A nanobody against a Salmonella DUF1398 protein

A tryptophan, with its broad, flat ring, sits in a beta strand of the target, a DUF1398 domain-containing protein from Salmonella enterica. That strand, the loop after it and a helical tyrosine formed the site for a designed nanobody. All structures and binding effects here came from calculation rather than experiment.

Target sequence: MKSNRKLIKVNSTPNTQLIKLTSAKHFSGEHSYEKYCTDLATAGVFKWIVELNQKTRQYWSKDNKLLYIENVVMPL

Starting nanobody: QVQLQESGGGLVQPGGSLRLSCAASGSIGSLDIMGWYRQAPGKQREQVATITSGGNINYADSVKGRFTISRDNAKNTVYLQMNSLKPEDTAVYYCNAEWRIRPPMSLTSWGQGTQVTVSS

Folding the sequences together gives this model.
Amino acid sequence: MKSNRKLIKVNSTPNTQLIKLTSAKHFSGEHSYEKYCTDLATAGVFKWIVELNQKTRQYWSKDNKLLYIENVVMPL
Amino acid sequence: QVQLQESGGGLVQPGGSLRLSCAASGSIGSLDIMGWYRQAPGKQREQVATITSGGNINYADSVKGRFTISRDNAKNTVYLQMNSLKPEDTAVYYCNAEWRIRPPMSLTSWGQGTQVTVSS
């Protein structure tokens, strides 16, 4: 079986509470960006979008379902 | 920082035409997707048309054959040619752009909107 180093496995079962925790730990400085990405994939997040007008971060599943949305206090 | 500036809205009679323009300014990543969305009073915002930097286009069924999206990549500008306008096309039209930054993360921004009113 070939390594999936360039492909991030995304859990098919979303976990919104894990998304919330993962975000909090990363933006508090507790967890690195790499761990943030890995933990988000475990929580079912396929991608995230920062929307600059409303200053939100939106977490999306592989099926384009919005899983969690949070406010960004500062622009990225 | 990023700005989207729409222009070209107005009042037109049924069967008329309008051309919308939206210029994106600022350089924060690879500008990938530009498009037009609209929101009528009391309704949710809906996609009208999108175009990628590679030229892939999608239209809402309600506008196919009447609206044409196009793009000038050198000017970071998207256009919407709207022909055979109907009263149900009345809405605020918003420009949207999406930049690839660091997959799986992207950024998106919206313009302020331009009013299109189709009324006899």

Numbering runs sequentially along each chain and follows no antibody scheme. The nanobody's third binding loop, CDR3, lay along target Lys47 to Asn53, making backbone hydrogen bonds to Trp48, Val50 and Leu52. Its framework residues Val2 and Trp110 met the loop end of the site. Each mutant was built from the best design so far, the incumbent. Swapped residues always belong to the binder, and the residues they touch to the target.

The first mutant changed Ile28 to Leu in CDR1, where isoleucine only grazed target Leu52. Relative to the starting design, the swap left the predicted association about the same and was not kept. Leucine grazed Leu52 too, so similar side chains at the fringe probably made little difference.

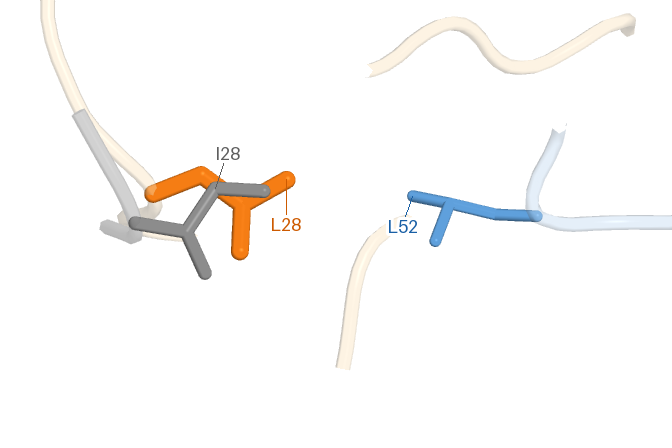
Ile28 to Leu near target Leu52, with the old side chain gray, the new one orange and target residues blue. These views use one predicted model apiece and draw its polar contacts as dashes; the text goes by what most predictions agree on, which may be fewer bonds.

Next came Arg102 to Glu with Leu107 to Ile. The arginine had rested on Tyr33, and the leucine on Val50 and Leu52. The mutant's modelled grip was about as tight as before, and the incumbent stayed. Glu102 merely brushed Lys2 and Tyr33, while Ile107 kept only Leu52. Unless the effects cancelled, neither diminished contact was essential.

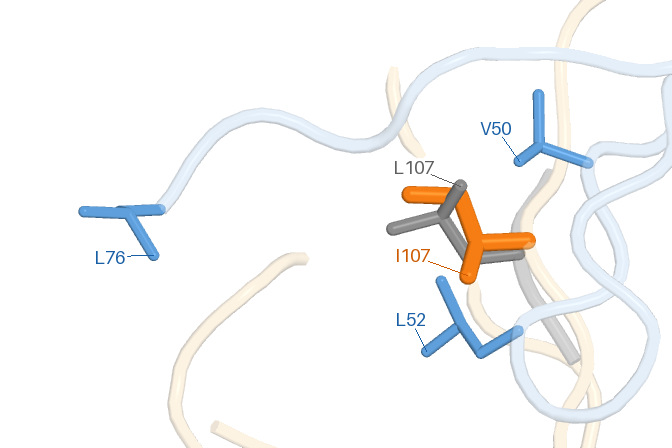
Leu107 to Ile, with target Val50, Leu52 and Leu76.

Met105 to Arg replaced a side chain that lay against Trp48 and Val50. With this swap, predicted affinity fell, and it was dropped. No reliable pose emerged. A likely explanation is that a charged group, which is costly to strip of water, suited this oily surface poorly.

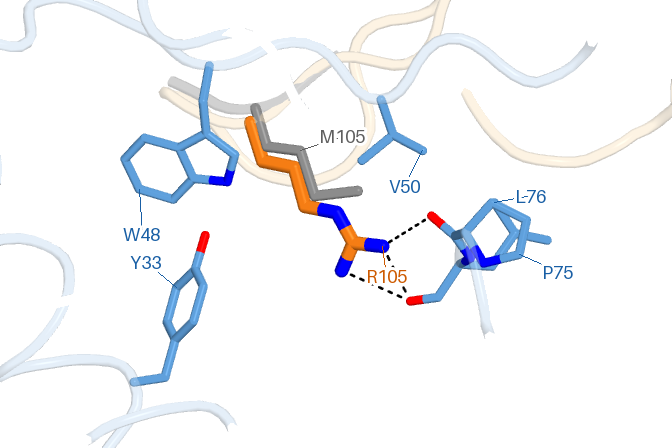
Met105 to Arg, with target Tyr33, Trp48 and Val50.

Pro104 to Ser removed a ring that touched Lys47 and Trp48, at a position whose backbone hydrogen-bonded to Trp48. The swap strengthened the predicted association, and this mutant became the incumbent. Serine kept the bond and the Trp48 contact but lost Lys47. Since it gained no partner, the benefit may have come from releasing proline's constraint on the backbone.

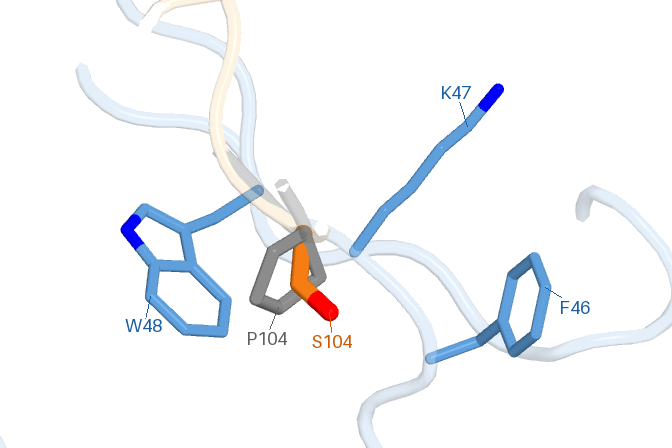
Pro104 to Ser, with target Phe46, Lys47 and Trp48.

Arg102 to His was paired with Ser104 to Val, changing residues that leaned on Tyr33 and Trp48, respectively. The computed grip was far looser, and the pair was discarded. Histidine still met Tyr33, while valine kept the backbone bond but no longer packed against Trp48. Valine's branching close to the backbone may have been awkward, though either swap could have been responsible.

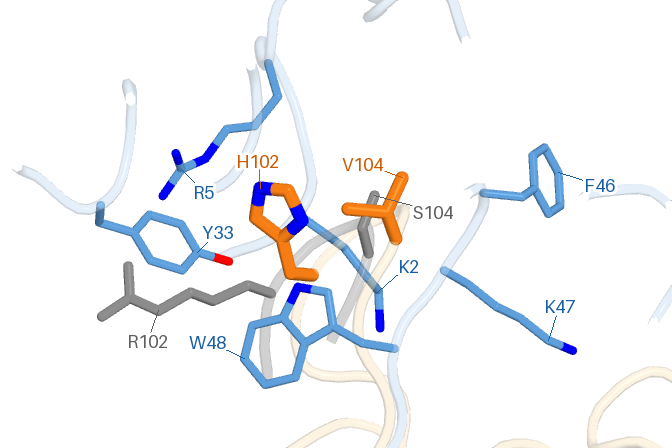
Ser104 to Val and Arg102 to His, with target Tyr33, Lys47 and Trp48.

Another mutant combined Arg102 to Ile and Leu107 to Met, altering the contact with Tyr33 and those with Val50 and Leu52. Its expected affinity fell, so the incumbent stood. The nanobody adopted a different pose, with Ile102 on Ile8 and Met107 on Trp48 and Val50. The new hydrophobic side chains may have favored another placement, but their effects could not be separated.

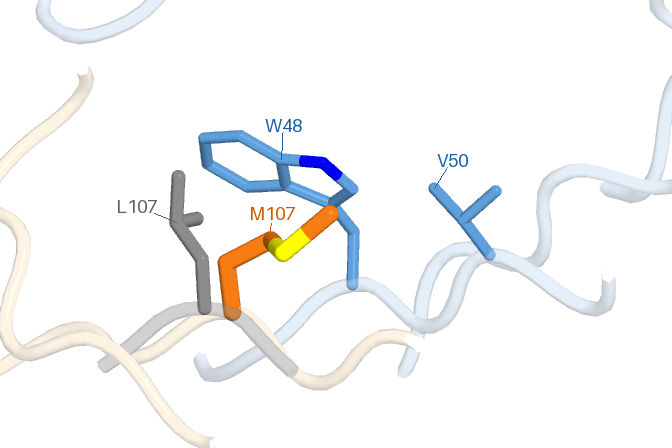
Leu107 to Met with target Trp48 and Val50, the earlier binder overlaid on the mutant's pose.

Ser104 to Asp put a negative charge where serine packed and hydrogen-bonded against Trp48. The predicted association was essentially unaltered, and serine stayed. Aspartate made the same contacts, suggesting that this position could accommodate a small charged side chain.

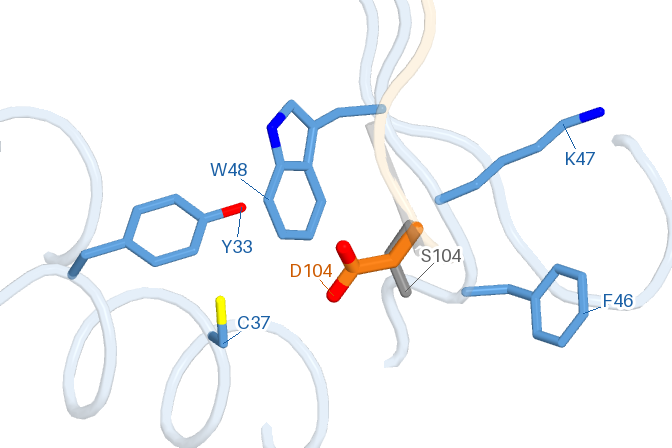
Ser104 to Asp, with target Phe46, Lys47 and Trp48.

Ser104 to Leu came with Thr108 to Ile. The serine adjoined Trp48, while the threonine touched Ile49 and Glu51 and made backbone bonds to Val50 and Leu52. The modelled grip loosened, and neither swap was retained. Both new residues kept the old partners, so the contacts did not explain the loss.

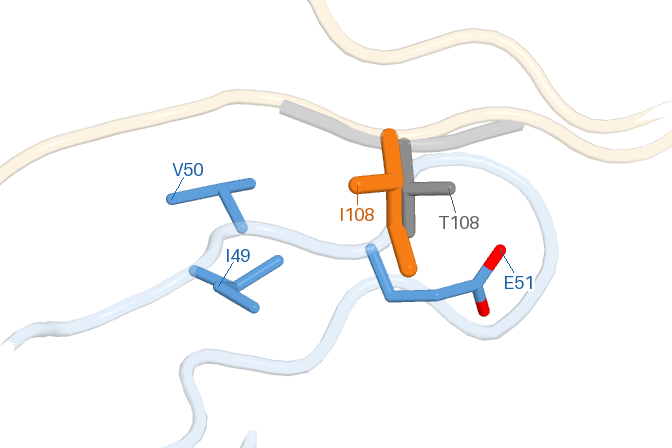
Thr108 to Ile, with target Ile49, Val50 and Glu51.

Ser104 to Asp, beside Trp48, was then combined with Ser109 to Gln, where serine lay on Leu52 and hydrogen-bonded to Asn53. Predicted affinity dropped, and the incumbent remained. Both positions kept their contacts, but elsewhere binder Trp110 gained packing on Asn53 and binder Val2 lost Leu52. Since Asp104 alone had been neutral, glutamine was the likelier cause, perhaps by shifting this end of the interface.

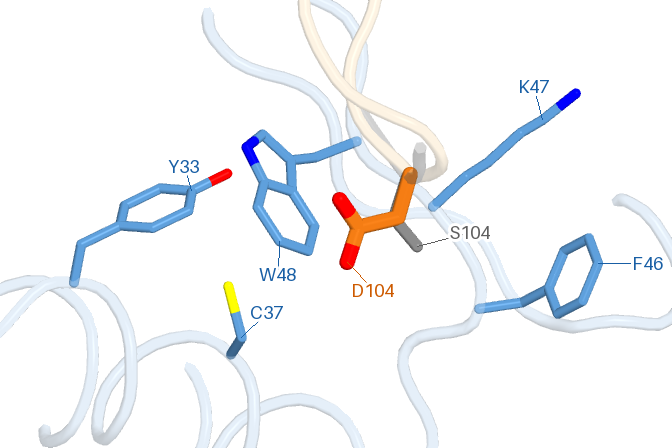
Ser104 to Asp, with target Phe46, Lys47 and Trp48.

Leu107 to Phe and Ser109 to Pro changed two residues touching Leu52, the first also meeting Val50 and the second Asn53. The pair greatly weakened the predicted association and was set aside. There was no trustworthy pose to inspect. Proline might have distorted the backbone next to the bonds made by binder Thr108, or phenylalanine might have been too bulky.

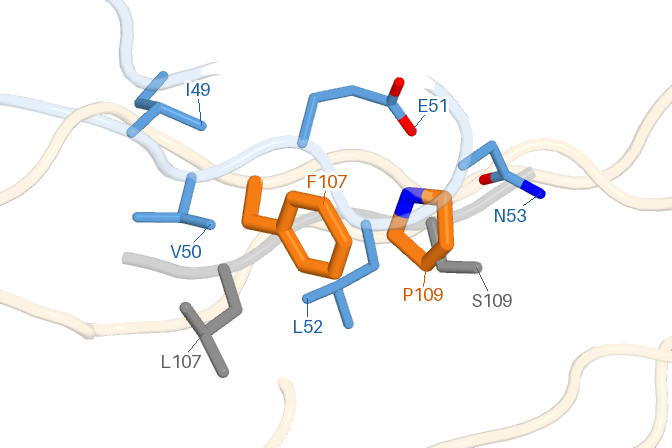
Leu107 to Phe and Ser109 to Pro overlaid on the incumbent's pose, with target Val50, Leu52 and Asn53.

Ser106 to Pro was tried with Ser109 to Phe. Ser106 made backbone bonds to Trp48 and Val50, and Ser109 met Leu52 and Asn53. The computed grip was much looser, and the mutant was rejected. Its placement was uncertain. Proline lacks the amide hydrogen needed to donate a backbone bond, making it the natural suspect, although it was not tested alone.

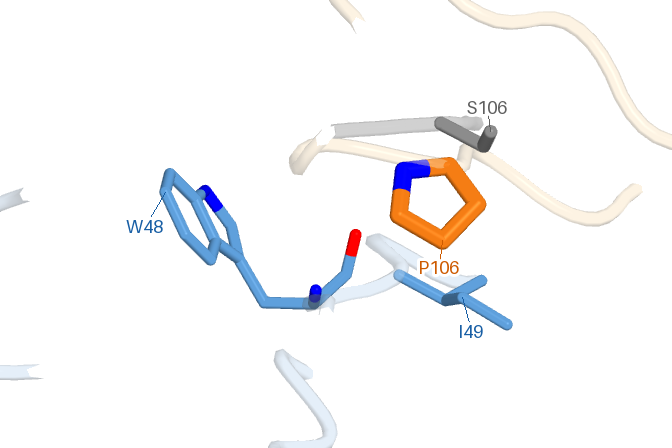
Ser106 to Pro overlaid on the incumbent's pose, with target Trp48 and Ile49.

Met105 to Phe accompanied Leu107 to Ile. In the incumbent, methionine packed only on Trp48, and leucine on Val50 and Leu52. Expected affinity rose, making this the new incumbent. Phe105 covered both Trp48 and Val50, while Ile107 kept Leu52. An aromatic ring plausibly suited that hydrophobic patch, with isoleucine perhaps leaving it room, but the gain belonged to the pair.

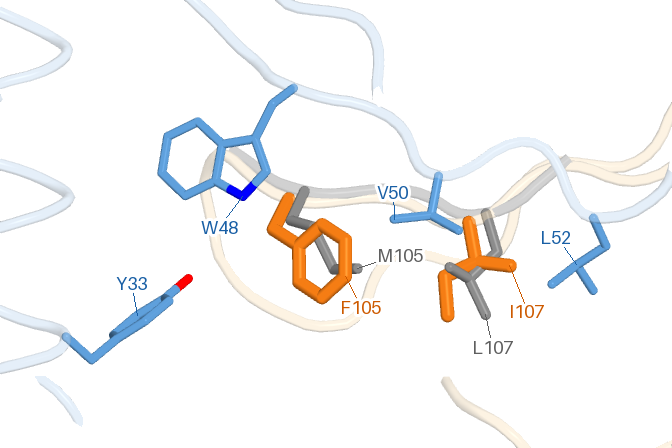
Met105 to Phe and Leu107 to Ile, with target Trp48, Val50 and Leu52.

Ser104 to Asp and Ser106 to Gly changed two residues whose backbones bonded to Trp48, the latter also to Val50. Relative to the incumbent, they weakened the modelled association and were dropped. The backbone bonds survived, and binder Arg102 even gained a hydrogen bond to Tyr33. Given aspartate's earlier neutrality, glycine's flexibility may have made the paired backbone costlier to hold in place.

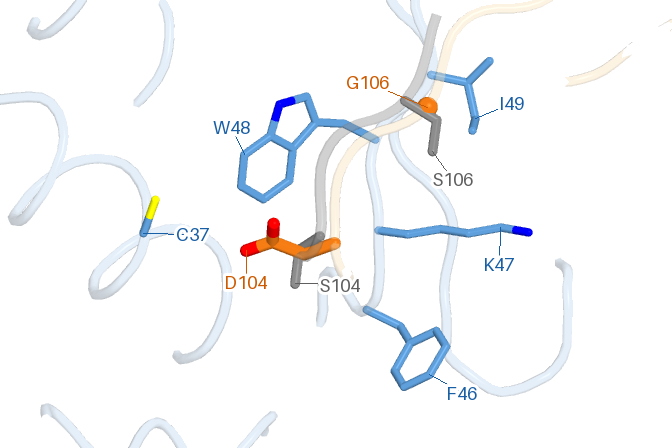
Ser104 to Asp and Ser106 to Gly, with target Lys47, Trp48 and Ile49.

Ile28 to Met, at the slight contact with Leu52, was joined by Ser106 to Asp, at the backbone bonds to Trp48 and Val50. The predicted grip was far looser, so the incumbent held. No dependable pose was found. Because position 28 was peripheral, suspicion fell on aspartate, a poor strand former that also brought charge into the middle of the interface.

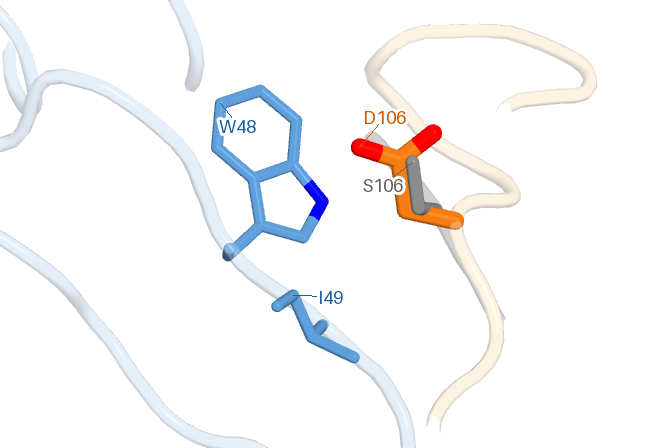
Ser106 to Asp, with target Trp48 and Ile49.

Ser104 to Arg and Ser109 to Tyr enlarged the residue against Trp48 and the one against Leu52 and Asn53. Predicted affinity rose, and both swaps entered the incumbent. Arg104 kept serine's contacts, while Tyr109 gave up the Asn53 hydrogen bond and packed on both Leu52 and Asn53. Arginine can lie favorably along a tryptophan ring, and tyrosine offers a broad surface, so either could have helped.

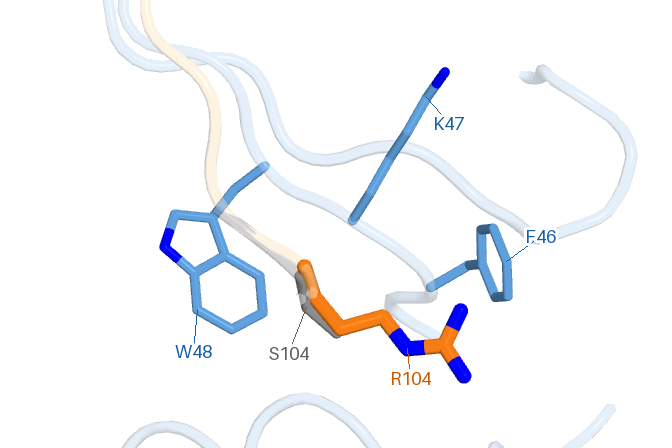
Ser104 to Arg, with target Phe46, Lys47 and Trp48.

Arg104 to Tyr and Phe105 to Asn replaced two side chains resting on Trp48, the phenylalanine also covering Val50. Together they sharply weakened the predicted association and were not kept. Tyr104 retained its backbone bond but packed on Phe46 and Lys47 instead. Asn105 touched and hydrogen-bonded to Trp48 but lost Val50. The new bond probably could not repay the lost packing, though the blame could not be divided.

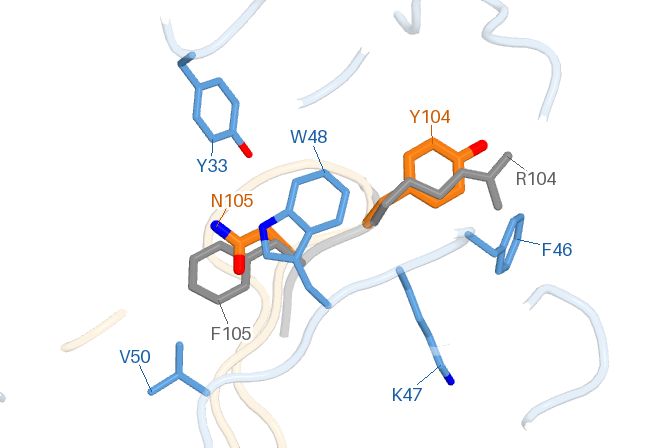
Arg104 to Tyr and Phe105 to Asn, with target Phe46, Lys47, Trp48 and Val50.

The best design overall carried Pro104 to Arg (by way of serine), Met105 to Phe, Leu107 to Ile and Ser109 to Tyr. It was predicted to bind far better than the start, with a confidently modelled interface.

Final nanobody: QVQLQESGGGLVQPGGSLRLSCAASGSIGSLDIMGWYRQAPGKQREQVATITSGGNINYADSVKGRFTISRDNAKNTVYLQMNSLKPEDTAVYYCNAEWRIRPRFSITYWGQGTQVTVSS

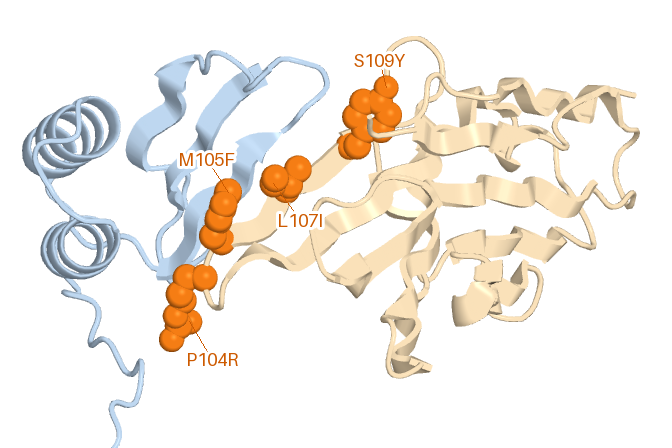
The final complex, with the target pale blue, the binder pale orange and side chains that differ from the start as orange spheres.

For this target, the predictions favored a CDR3 that pairs like an extra strand, with binder positions 104, 106 and 108 making backbone bonds to target Trp48, Val50 and Leu52. They favored a large hydrophobic side chain at 105 over Trp48 and Val50, an aliphatic one at 107 against Leu52, and the original serine and threonine at 106 and 108. Position 104 accepted serine, aspartate or arginine, the last in company with a tyrosine at 109 spanning Leu52 and Asn53. Binder Arg102 on Tyr33 and Trp110 on Glu51 and Asn53 completed the two ends.

The predictions argued most directly against arginine at 105, and preferred serine to proline at 104. With less certainty, because the swaps came in pairs, they also disfavored asparagine at 105, valine, leucine or tyrosine at 104, proline, glycine or aspartate at 106, and proline or glutamine at 109.